# A minibinder against a bacterial tautomerase family protein

The target is a bacterial protein of the tautomerase family, and the binder is a helical chain of 75 residues. All structures and binding effects described here come from calculation rather than experiment.

Target sequence: MPLTKISAPRHLSSSQVQALAAAVQDGLVKTCNVPPKDLFQLITRFDTDEIILDPHFGGVNRSKDACVIEVVFLLGRTDDQKRALFRHVAEQASLAGFRADDIMITLIENSKMDWSLGLGLAYADLHAKAK

Starting design: SYIEILERLLRLAKKYGDDEDVAQVQANLNQLRASGGSAAHFNPRYVKVQLREYKRAAGDEPDEDLDFLYKKLNN

In silico complex, binder last:
């Protein structure tokens, strides 16, 4: 049940940004045990002066094409799953013309009690009965 | 003993959780087993969060694994 947010420069093509979004979803499915039907993505485009990223922090050389990817998902992914996710997204984004230096990913882990999927109900209270 | 904690949590996930819960507890157990039970691969925050969710789902229903883990983790 992940929520993906992609902050992308406005000058990138729609197809390139869509390819990045697909790479993130494919990575979540293949490396993090996310069911394929669990697709929740927000894509926001920013003008150049609305994305301010240090060009070198972390030993990289970010260009004006740099994107920020945030994934909020439930606690429990292992370090190896996270490493595989980062690698997968960078590799697939490269096929779409991105530089690896321009793909910044952060993961935010929480619990079912930190989600309401609607109706003012906590996700934690939607019990998995009838198994 | 970390392996035992995850084995009990896996049983709870199968009883009270969904398929994603089961898959993730299994993944954590597999990594912990591969490391010989190293503390570096034991995530106490994850375990405590899942335990609270399964306790909530169980309500007043007694469960040996819930009782054991609640006492063991002391929170």
């Amino acid at each position: 049940m992940p929520l993906t947010k992609i902050s992308a420069p406005r000058h990138l093509s729609s197809s390139q940004v869509q390819a990045l979004a697909a790479a993130v979803q494919d990575g979540l499915v293949k490396t993090c045990n996310v069911p394929p039907k669990d697709l929740f993505q927000l894509i926001t485009r920013f003008d150049t002066d609305e994305i301010i990223l240090d060009p070198h922090f972390g030993g990289v050389n970010r260009s004006k094409d740099a994107c920020v990817i945030e994934v909020v998902f439930l606690l429990g992914r292992t370090d190896d799953q996270k490493r595989a996710l980062f690698r997968h997204v960078a590799e697939q984004a490269s096929l779409a013309g991105f530089r690896a230096d321009d793909i910044m990913i952060t993961l935010i882990e929480n619990s079912k009690m930190d989600w309401s999927l609607g109706l003012g109900l906590a996700y934690a209270d939607l019990h998995a009965k009838a198994k | 003993s970390y392996i035992e904690i995850l084995e009990r949590l896996l049983r709870l996930a199968k009883k009270y959780g969904d398929d994603e819960d089961v898959a993730q507890v299994q993944a954590n157990l597999n990594q912990l087993r591969a490391s010989g039970g190293s503390a570096a691969h034991f995530n106490p925050r994850y375990v405590k969060v899942q335990l609270r969710e399964y306790k909530r789902a169980a309500g007043d229903e007694p469960d040996e694994d819930l009782d054991f883990l609640y006492k063991k983790l002391n929170n």

The starting design presents its second and third helices mostly to target loops. On helix 2, Glu20 forms a salt bridge with target Arg77, Gln24 hydrogen-bonds to target Asn33, Gln81 and the Gly76 backbone, and Gln31 reaches target Thr78. On helix 3, Arg45, Tyr46 and Val49 rest against target Leu75. The binder's Asp18, Asp21 and Glu53 gather around target Lys112. Each candidate is made from the current lead, initially this design, and compared with it.

1. The first candidate combines Ala27 to Ser, Ala40 to Glu, Tyr46 to Met and Gln50 to Tyr. Of the two, the starting design and this variant, the better predicted binder is the variant, by a wide margin. Ser27 hydrogen-bonds to target Asn33, which alanine only grazed, and Tyr50 reaches the target's Leu75 backbone, where glutamine had no lasting contact. Met46 keeps tyrosine's contact with target Gly76 but not Leu75, while Glu40 stays clear of the interface. The added hydrogen bonds plausibly help, though no mutation is isolated here. All four are carried forward.

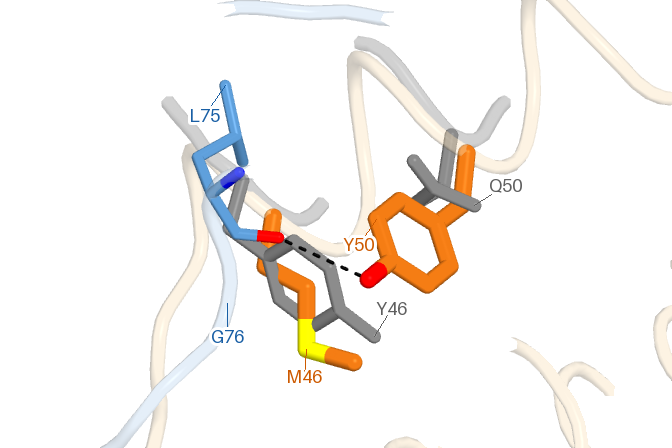
Tyr46 to Met and Gln50 to Tyr beside target Leu75 and Gly76, with old side chains gray, new ones orange and target residues blue. These views use one predicted model apiece and draw its polar contacts as dashes; some don't hold up in repeat predictions, and the text doesn't count them.

2. Gly17 to Ala, Glu20 to Ala, Gln24 to His and Glu53 to Lys together give a large predicted loss of affinity. The variant cannot be placed reliably, so explanations rest on the lead's contacts. Ala20 has no charge to pair with target Arg77, and Lys53 would bring a positive charge toward target Lys112. Either could contribute, as could replacing Gln24. The lead stands.

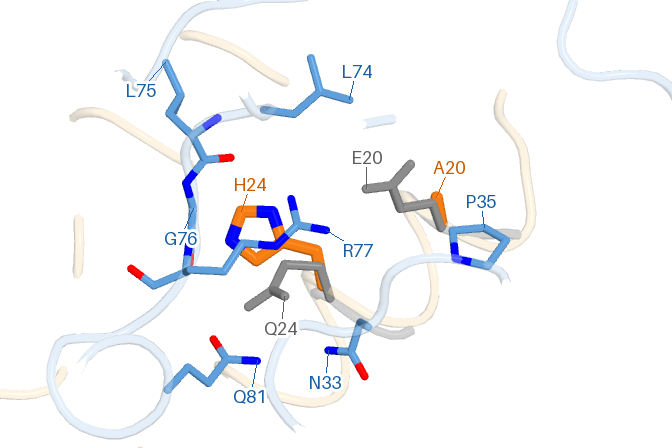
Gln24 to His and Glu20 to Ala, laid onto the lead's pose, near target Asn33, Pro35, Arg77 and Gln81.

3. Following Glu20 to Asp, Gln24 to Glu, Met46 to Trp and Ala57 to Phe, predicted binding is sharply reduced. No dependable arrangement of the complex emerges. The helix 2 mutations alter side chains that hydrogen-bond to the target, while the helix 3 mutations add bulk near target Gly76 and His127. Their effects cannot be separated in this candidate, and none is kept.

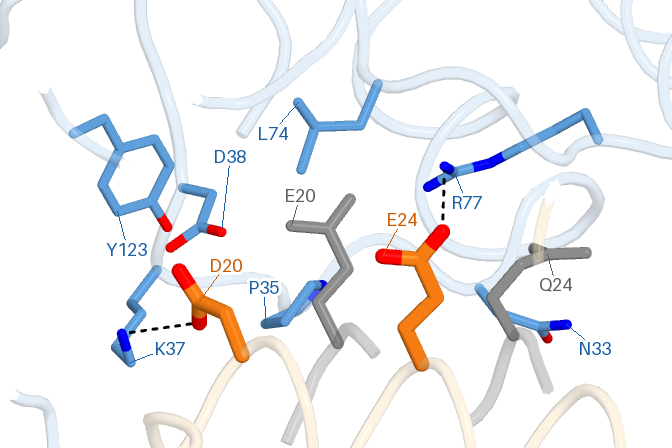
Glu20 to Asp and Gln24 to Glu with target Asn33, Pro35, Asp38 and Arg77.

4. Introduced alone into the current lead, Glu20 to Asp produces a large loss in computed binding. Aspartate keeps the salt bridge to target Arg77 but, being one methylene shorter, gives up the hydrogen bond to the target's Met1 backbone and the contact with Pro35. The binder's Gln24 also loses its hydrogen bond to Arg77, and new contacts around target Thr78 and Asp80 do not compensate. The position appears to need reach as well as charge, so Glu20 stays.

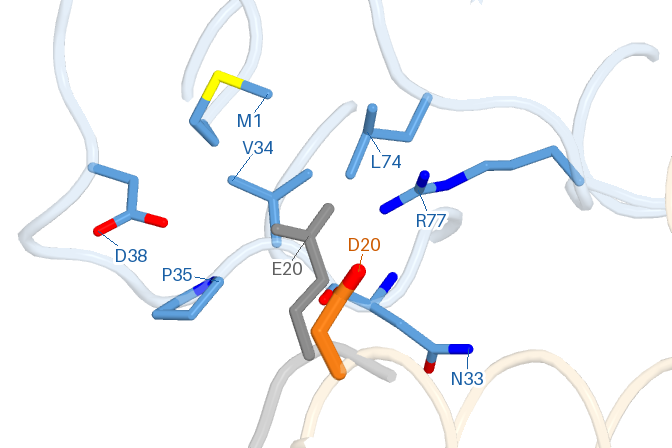
Glu20 to Asp among target Met1, Pro35, Asp38 and Arg77.

5. With Gln24 to Glu, predicted affinity is much lower than that of the current lead. The variant finds no trustworthy placement. In the lead, this glutamine hydrogen-bonds to target Asn33, Arg77, Gln81 and the Gly76 backbone. Glutamate has almost the same shape, but its carboxylate can only accept hydrogen bonds, whereas an amide also donates them. Losing the donor and placing a charge in this close-fitting site probably outweigh any attraction to Arg77. Gln24 is retained.

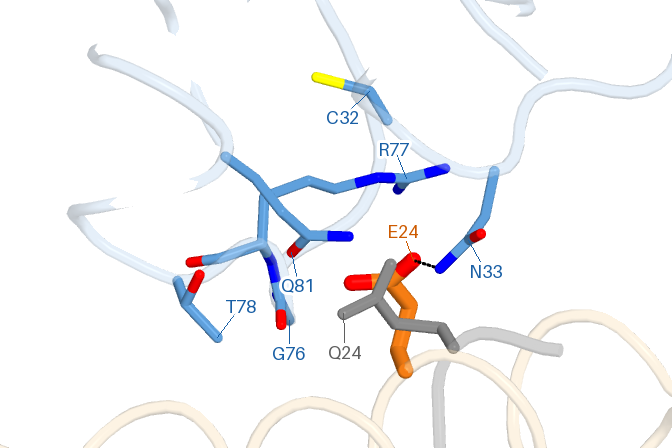
Gln24 to Glu with target Asn33, Gly76, Arg77 and Gln81.

6. Carrying Arg52 to Gly and Glu53 to Phe, the binder is expected to interact far more weakly than the current lead. Its position on the target becomes uncertain. Glu53 lies against target Lys112 and hydrogen-bonds to its backbone, a bond that a phenyl ring cannot make. Arg52 has no persistent target contact, but glycine there may destabilize helix 3. Both mutations are dropped.

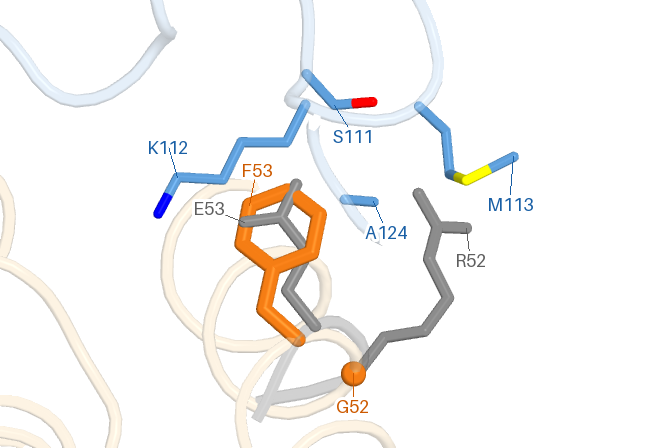
Glu53 to Phe and Arg52 to Gly near target Ser111, Lys112 and Met113.

7. Between the current lead and the Gln31 to Glu variant, the better predicted binder is the variant. In the lead, Gln31 touches target Thr78 and hydrogen-bonds to target Asp80. Glutamate keeps the Thr78 contact and moves its hydrogen bond to that residue. A carboxylate is a good acceptor for a threonine hydroxyl, which may outweigh the like charge of nearby Asp80. Glu31 joins the lead.

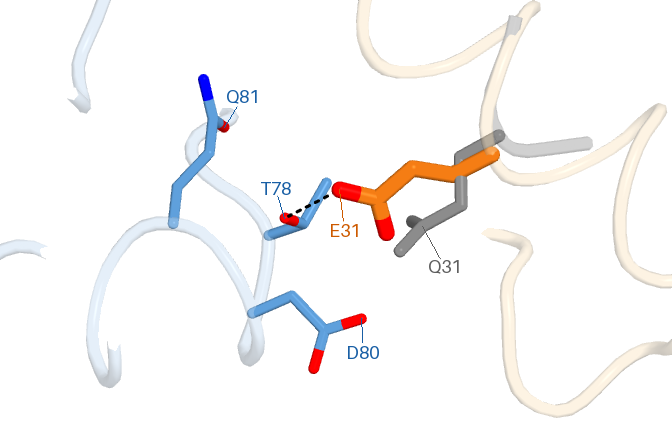
Gln31 to Glu beside target Thr78, Asp80 and Gln81.

8. Gln24 to Ile with Glu53 to Met brings a steep fall in predicted affinity. No binding mode is modelled with confidence. Both mutations put nonpolar side chains where the lead makes hydrogen bonds, around target Asn33 and Gln81 in one case and at the Lys112 backbone in the other. Those target groups would probably be left without partners. The lead is unchanged.

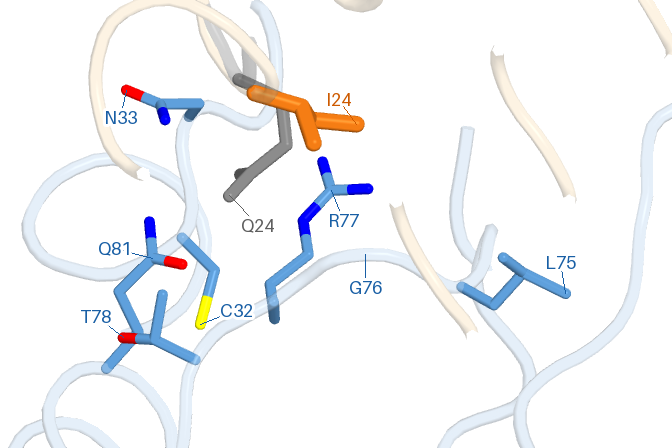
Gln24 to Ile, laid onto the lead's pose, with target Asn33, Gly76, Arg77 and Gln81.

9. After Lys15 to Leu and Gly17 to Tyr, computed binding is greatly reduced. Position 15, on helix 1, remains peripheral. Tyr17, in the following loop, settles against target Lys112, while the binder's Asp18 loses its salt bridge to that lysine and Gln24 its hydrogen bond to target Arg77. The ring may displace a more useful ion pair, or the loop may need glycine's flexibility. Neither mutation is kept.

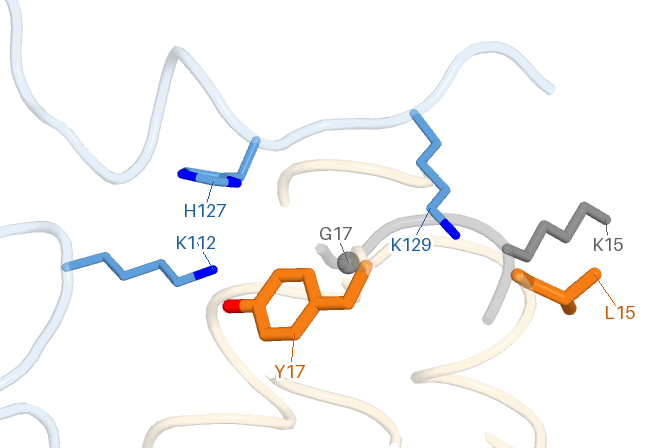
Gly17 to Tyr and Lys15 to Leu near target Lys112, His127 and Lys129.

10. Introduced into the current lead, Leu6 to Tyr and Arg45 to Lys produce a gain in predicted binding. Position 6, on helix 1, has no regular contact with the target before or after, and Lys45 only brushes target Leu75, as arginine does in the lead. The contacts do not explain the gain, nor can it be assigned to either mutation. Both are carried forward.

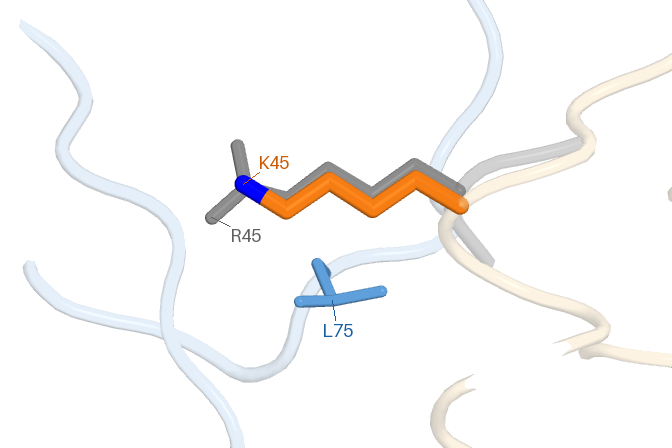
Arg45 to Lys beside target Leu75.

11. With Ser27 to Ala, the modelled affinity is much lower than that of the current lead. Removing the hydroxyl removes the hydrogen bond to target Asn33, leaving only glancing contact with Asn33 and Gln81. A new hydrogen bond from the binder's Asp18 to target Tyr123 does not make up the difference. This reversal isolates one mutation of the first candidate and suggests that the small hydroxyl matters considerably. Ser27 stays.

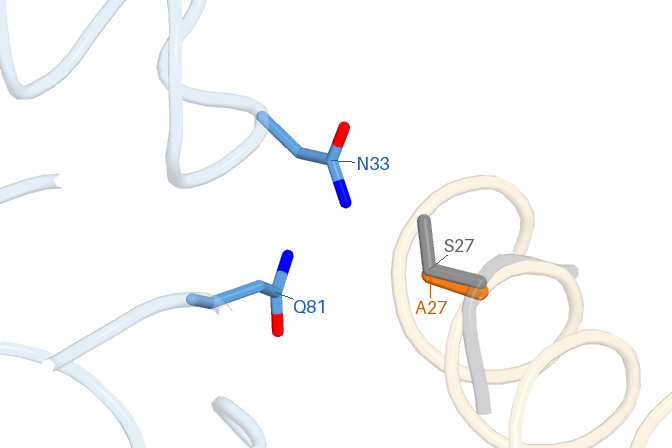
Ser27 to Ala beside target Asn33 and Gln81.

12. Carrying Ala23 to Ile and Gln24 to Met, the binder forms a far weaker predicted interaction than the current lead. Met24 still lies against target Gly76 and Arg77 but makes none of glutamine's hydrogen bonds. Ile23 touches target Asn33 without alanine's backbone hydrogen bond, and the binder's Glu20 loses its salt bridge to Arg77. Filling the space seemingly cannot replace the polar network. The lead stands.

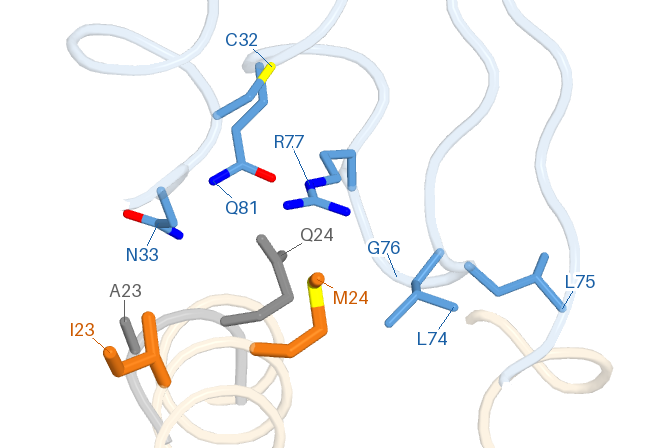
Gln24 to Met and Ala23 to Ile with target Asn33, Gly76, Arg77 and Gln81.

13. This candidate combines Ala23 to Thr, Gln24 to His, Asn43 to Ser and Met46 to His. Of the two designs, the current lead is by far the better predicted binder. The variant's placement is unreliable. Histidine can donate and accept hydrogen bonds, but its rigid ring may not match the reach of Gln24. His46 also puts a polar ring where methionine now rests against target Leu75 and Gly76. No single cause is established, and all four are dropped.

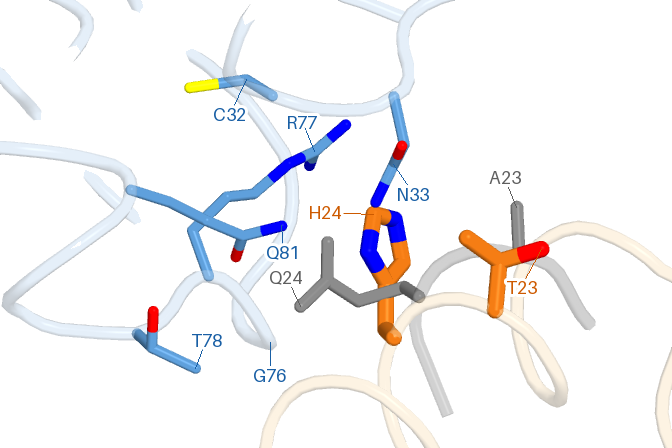
Gln24 to His and Ala23 to Thr near target Asn33, Gly76, Arg77 and Gln81.

14. Ala23 to Arg, Gln24 to Lys, Val49 to Ile and Glu53 to Ile together give a large predicted affinity loss. The complex has no well-defined geometry. Arg23 and Lys24 would bring positive charge toward the region of target Arg77, and Ile53 cannot reproduce glutamate's hydrogen bond to the target's Lys112 backbone. The milder change at Val49, beside target Leu75, cannot be judged in this company. The lead is retained.

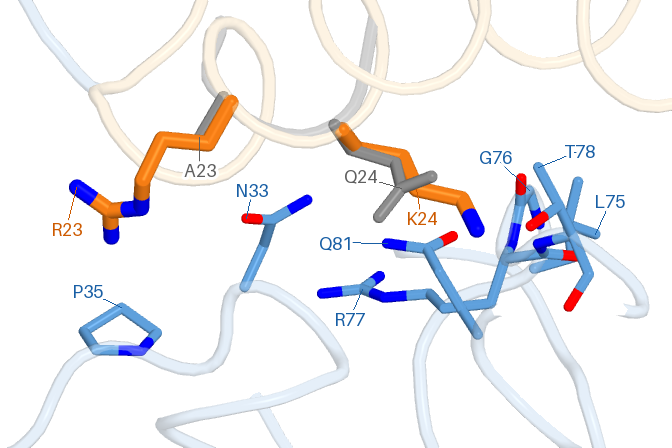
Gln24 to Lys and Ala23 to Arg, laid onto the lead's pose, near target Asn33, Pro35, Arg77 and Gln81.

15. Following Asp19 to Val, Ala23 to Leu, Tyr50 to Glu and Arg56 to Ile, predicted binding is greatly reduced. Leu23 preserves alanine's contacts with target Asn33, position 19 stays off the interface, and position 56 still only skims target Met113, Ala124 and Asp125. The clearest change is that Glu50 lacks tyrosine's hydrogen bond to the target's Leu75 backbone. That is a likely contributor, though it is not isolated. None is carried forward.

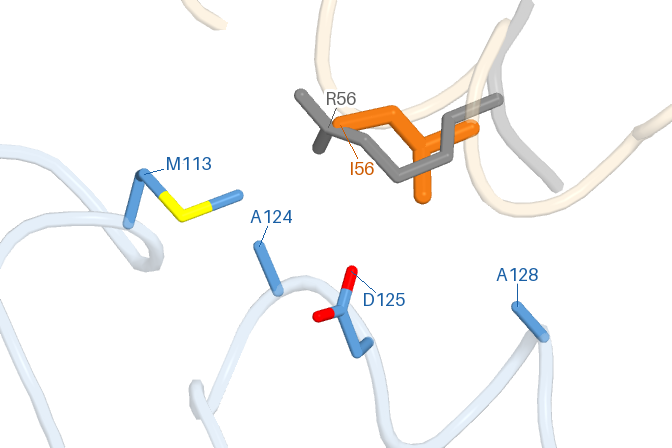
Arg56 to Ile near target Met113, Ala124, Asp125 and Ala128.

16. Introduced into the current lead, Glu20 to Ser and Gln24 to Glu produce a large loss in computed binding. The variant cannot be positioned with confidence. Serine lacks both the charge to pair with target Arg77 and the length that carries glutamate to Met1. Glu24 fared badly on its own, and moving the carboxylate one turn along helix 2 offers no rescue. The lead stands.

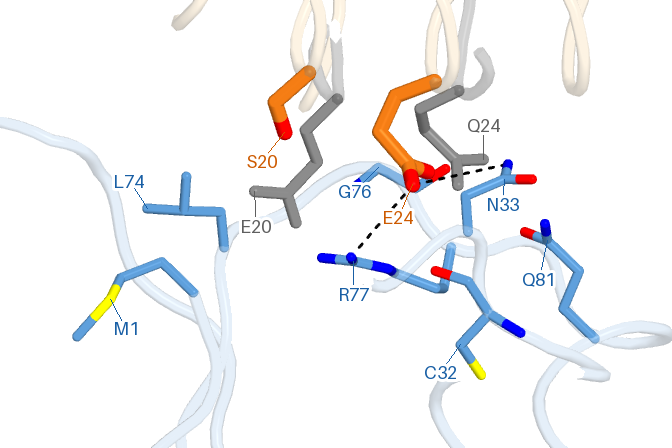
Gln24 to Glu and Glu20 to Ser with target Met1, Asn33, Arg77 and Gln81.

The best design overall is candidate 10, which is predicted to bind far better than the start, with a confidently modelled interface. It carries Leu6 to Tyr, Ala27 to Ser, Gln31 to Glu, Ala40 to Glu, Arg45 to Lys, Tyr46 to Met and Gln50 to Tyr.

Final design: SYIEIYERLLRLAKKYGDDEDVAQVQSNLNELRASGGSAEHFNPKMVKVYLREYKRAAGDEPDEDLDFLYKKLNN

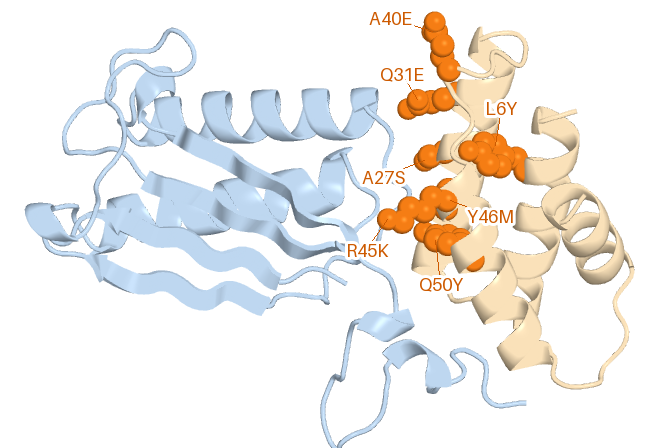
The whole final complex, with the target pale blue, the binder pale orange and side chains that differ from the start as orange spheres.

Against this target, the predictions favor a precisely fitted polar face on helix 2. Single mutations support a full-length glutamate at binder position 20 for target Met1 and Arg77, a neutral amide at 24 for Asn33, Gly76, Arg77 and Gln81, a small hydroxyl at 27 for Asn33, and a carboxylate at 31 for Thr78. Ala23 and Asn28 complete this face.

With less direct evidence, they favor nonpolar Met46 and Val49 against target Leu75, Tyr50 bonding to its backbone, and the acidic Asp18, Asp21 and Glu53 around target Lys112. They argue against shortening Glu20, removing the Ser27 hydroxyl or replacing Gln24, since every candidate that does so is predicted to bind far worse. Bulk at position 17 and nonpolar or positive side chains at 53 also look unfavorable, although these appear only alongside other mutations.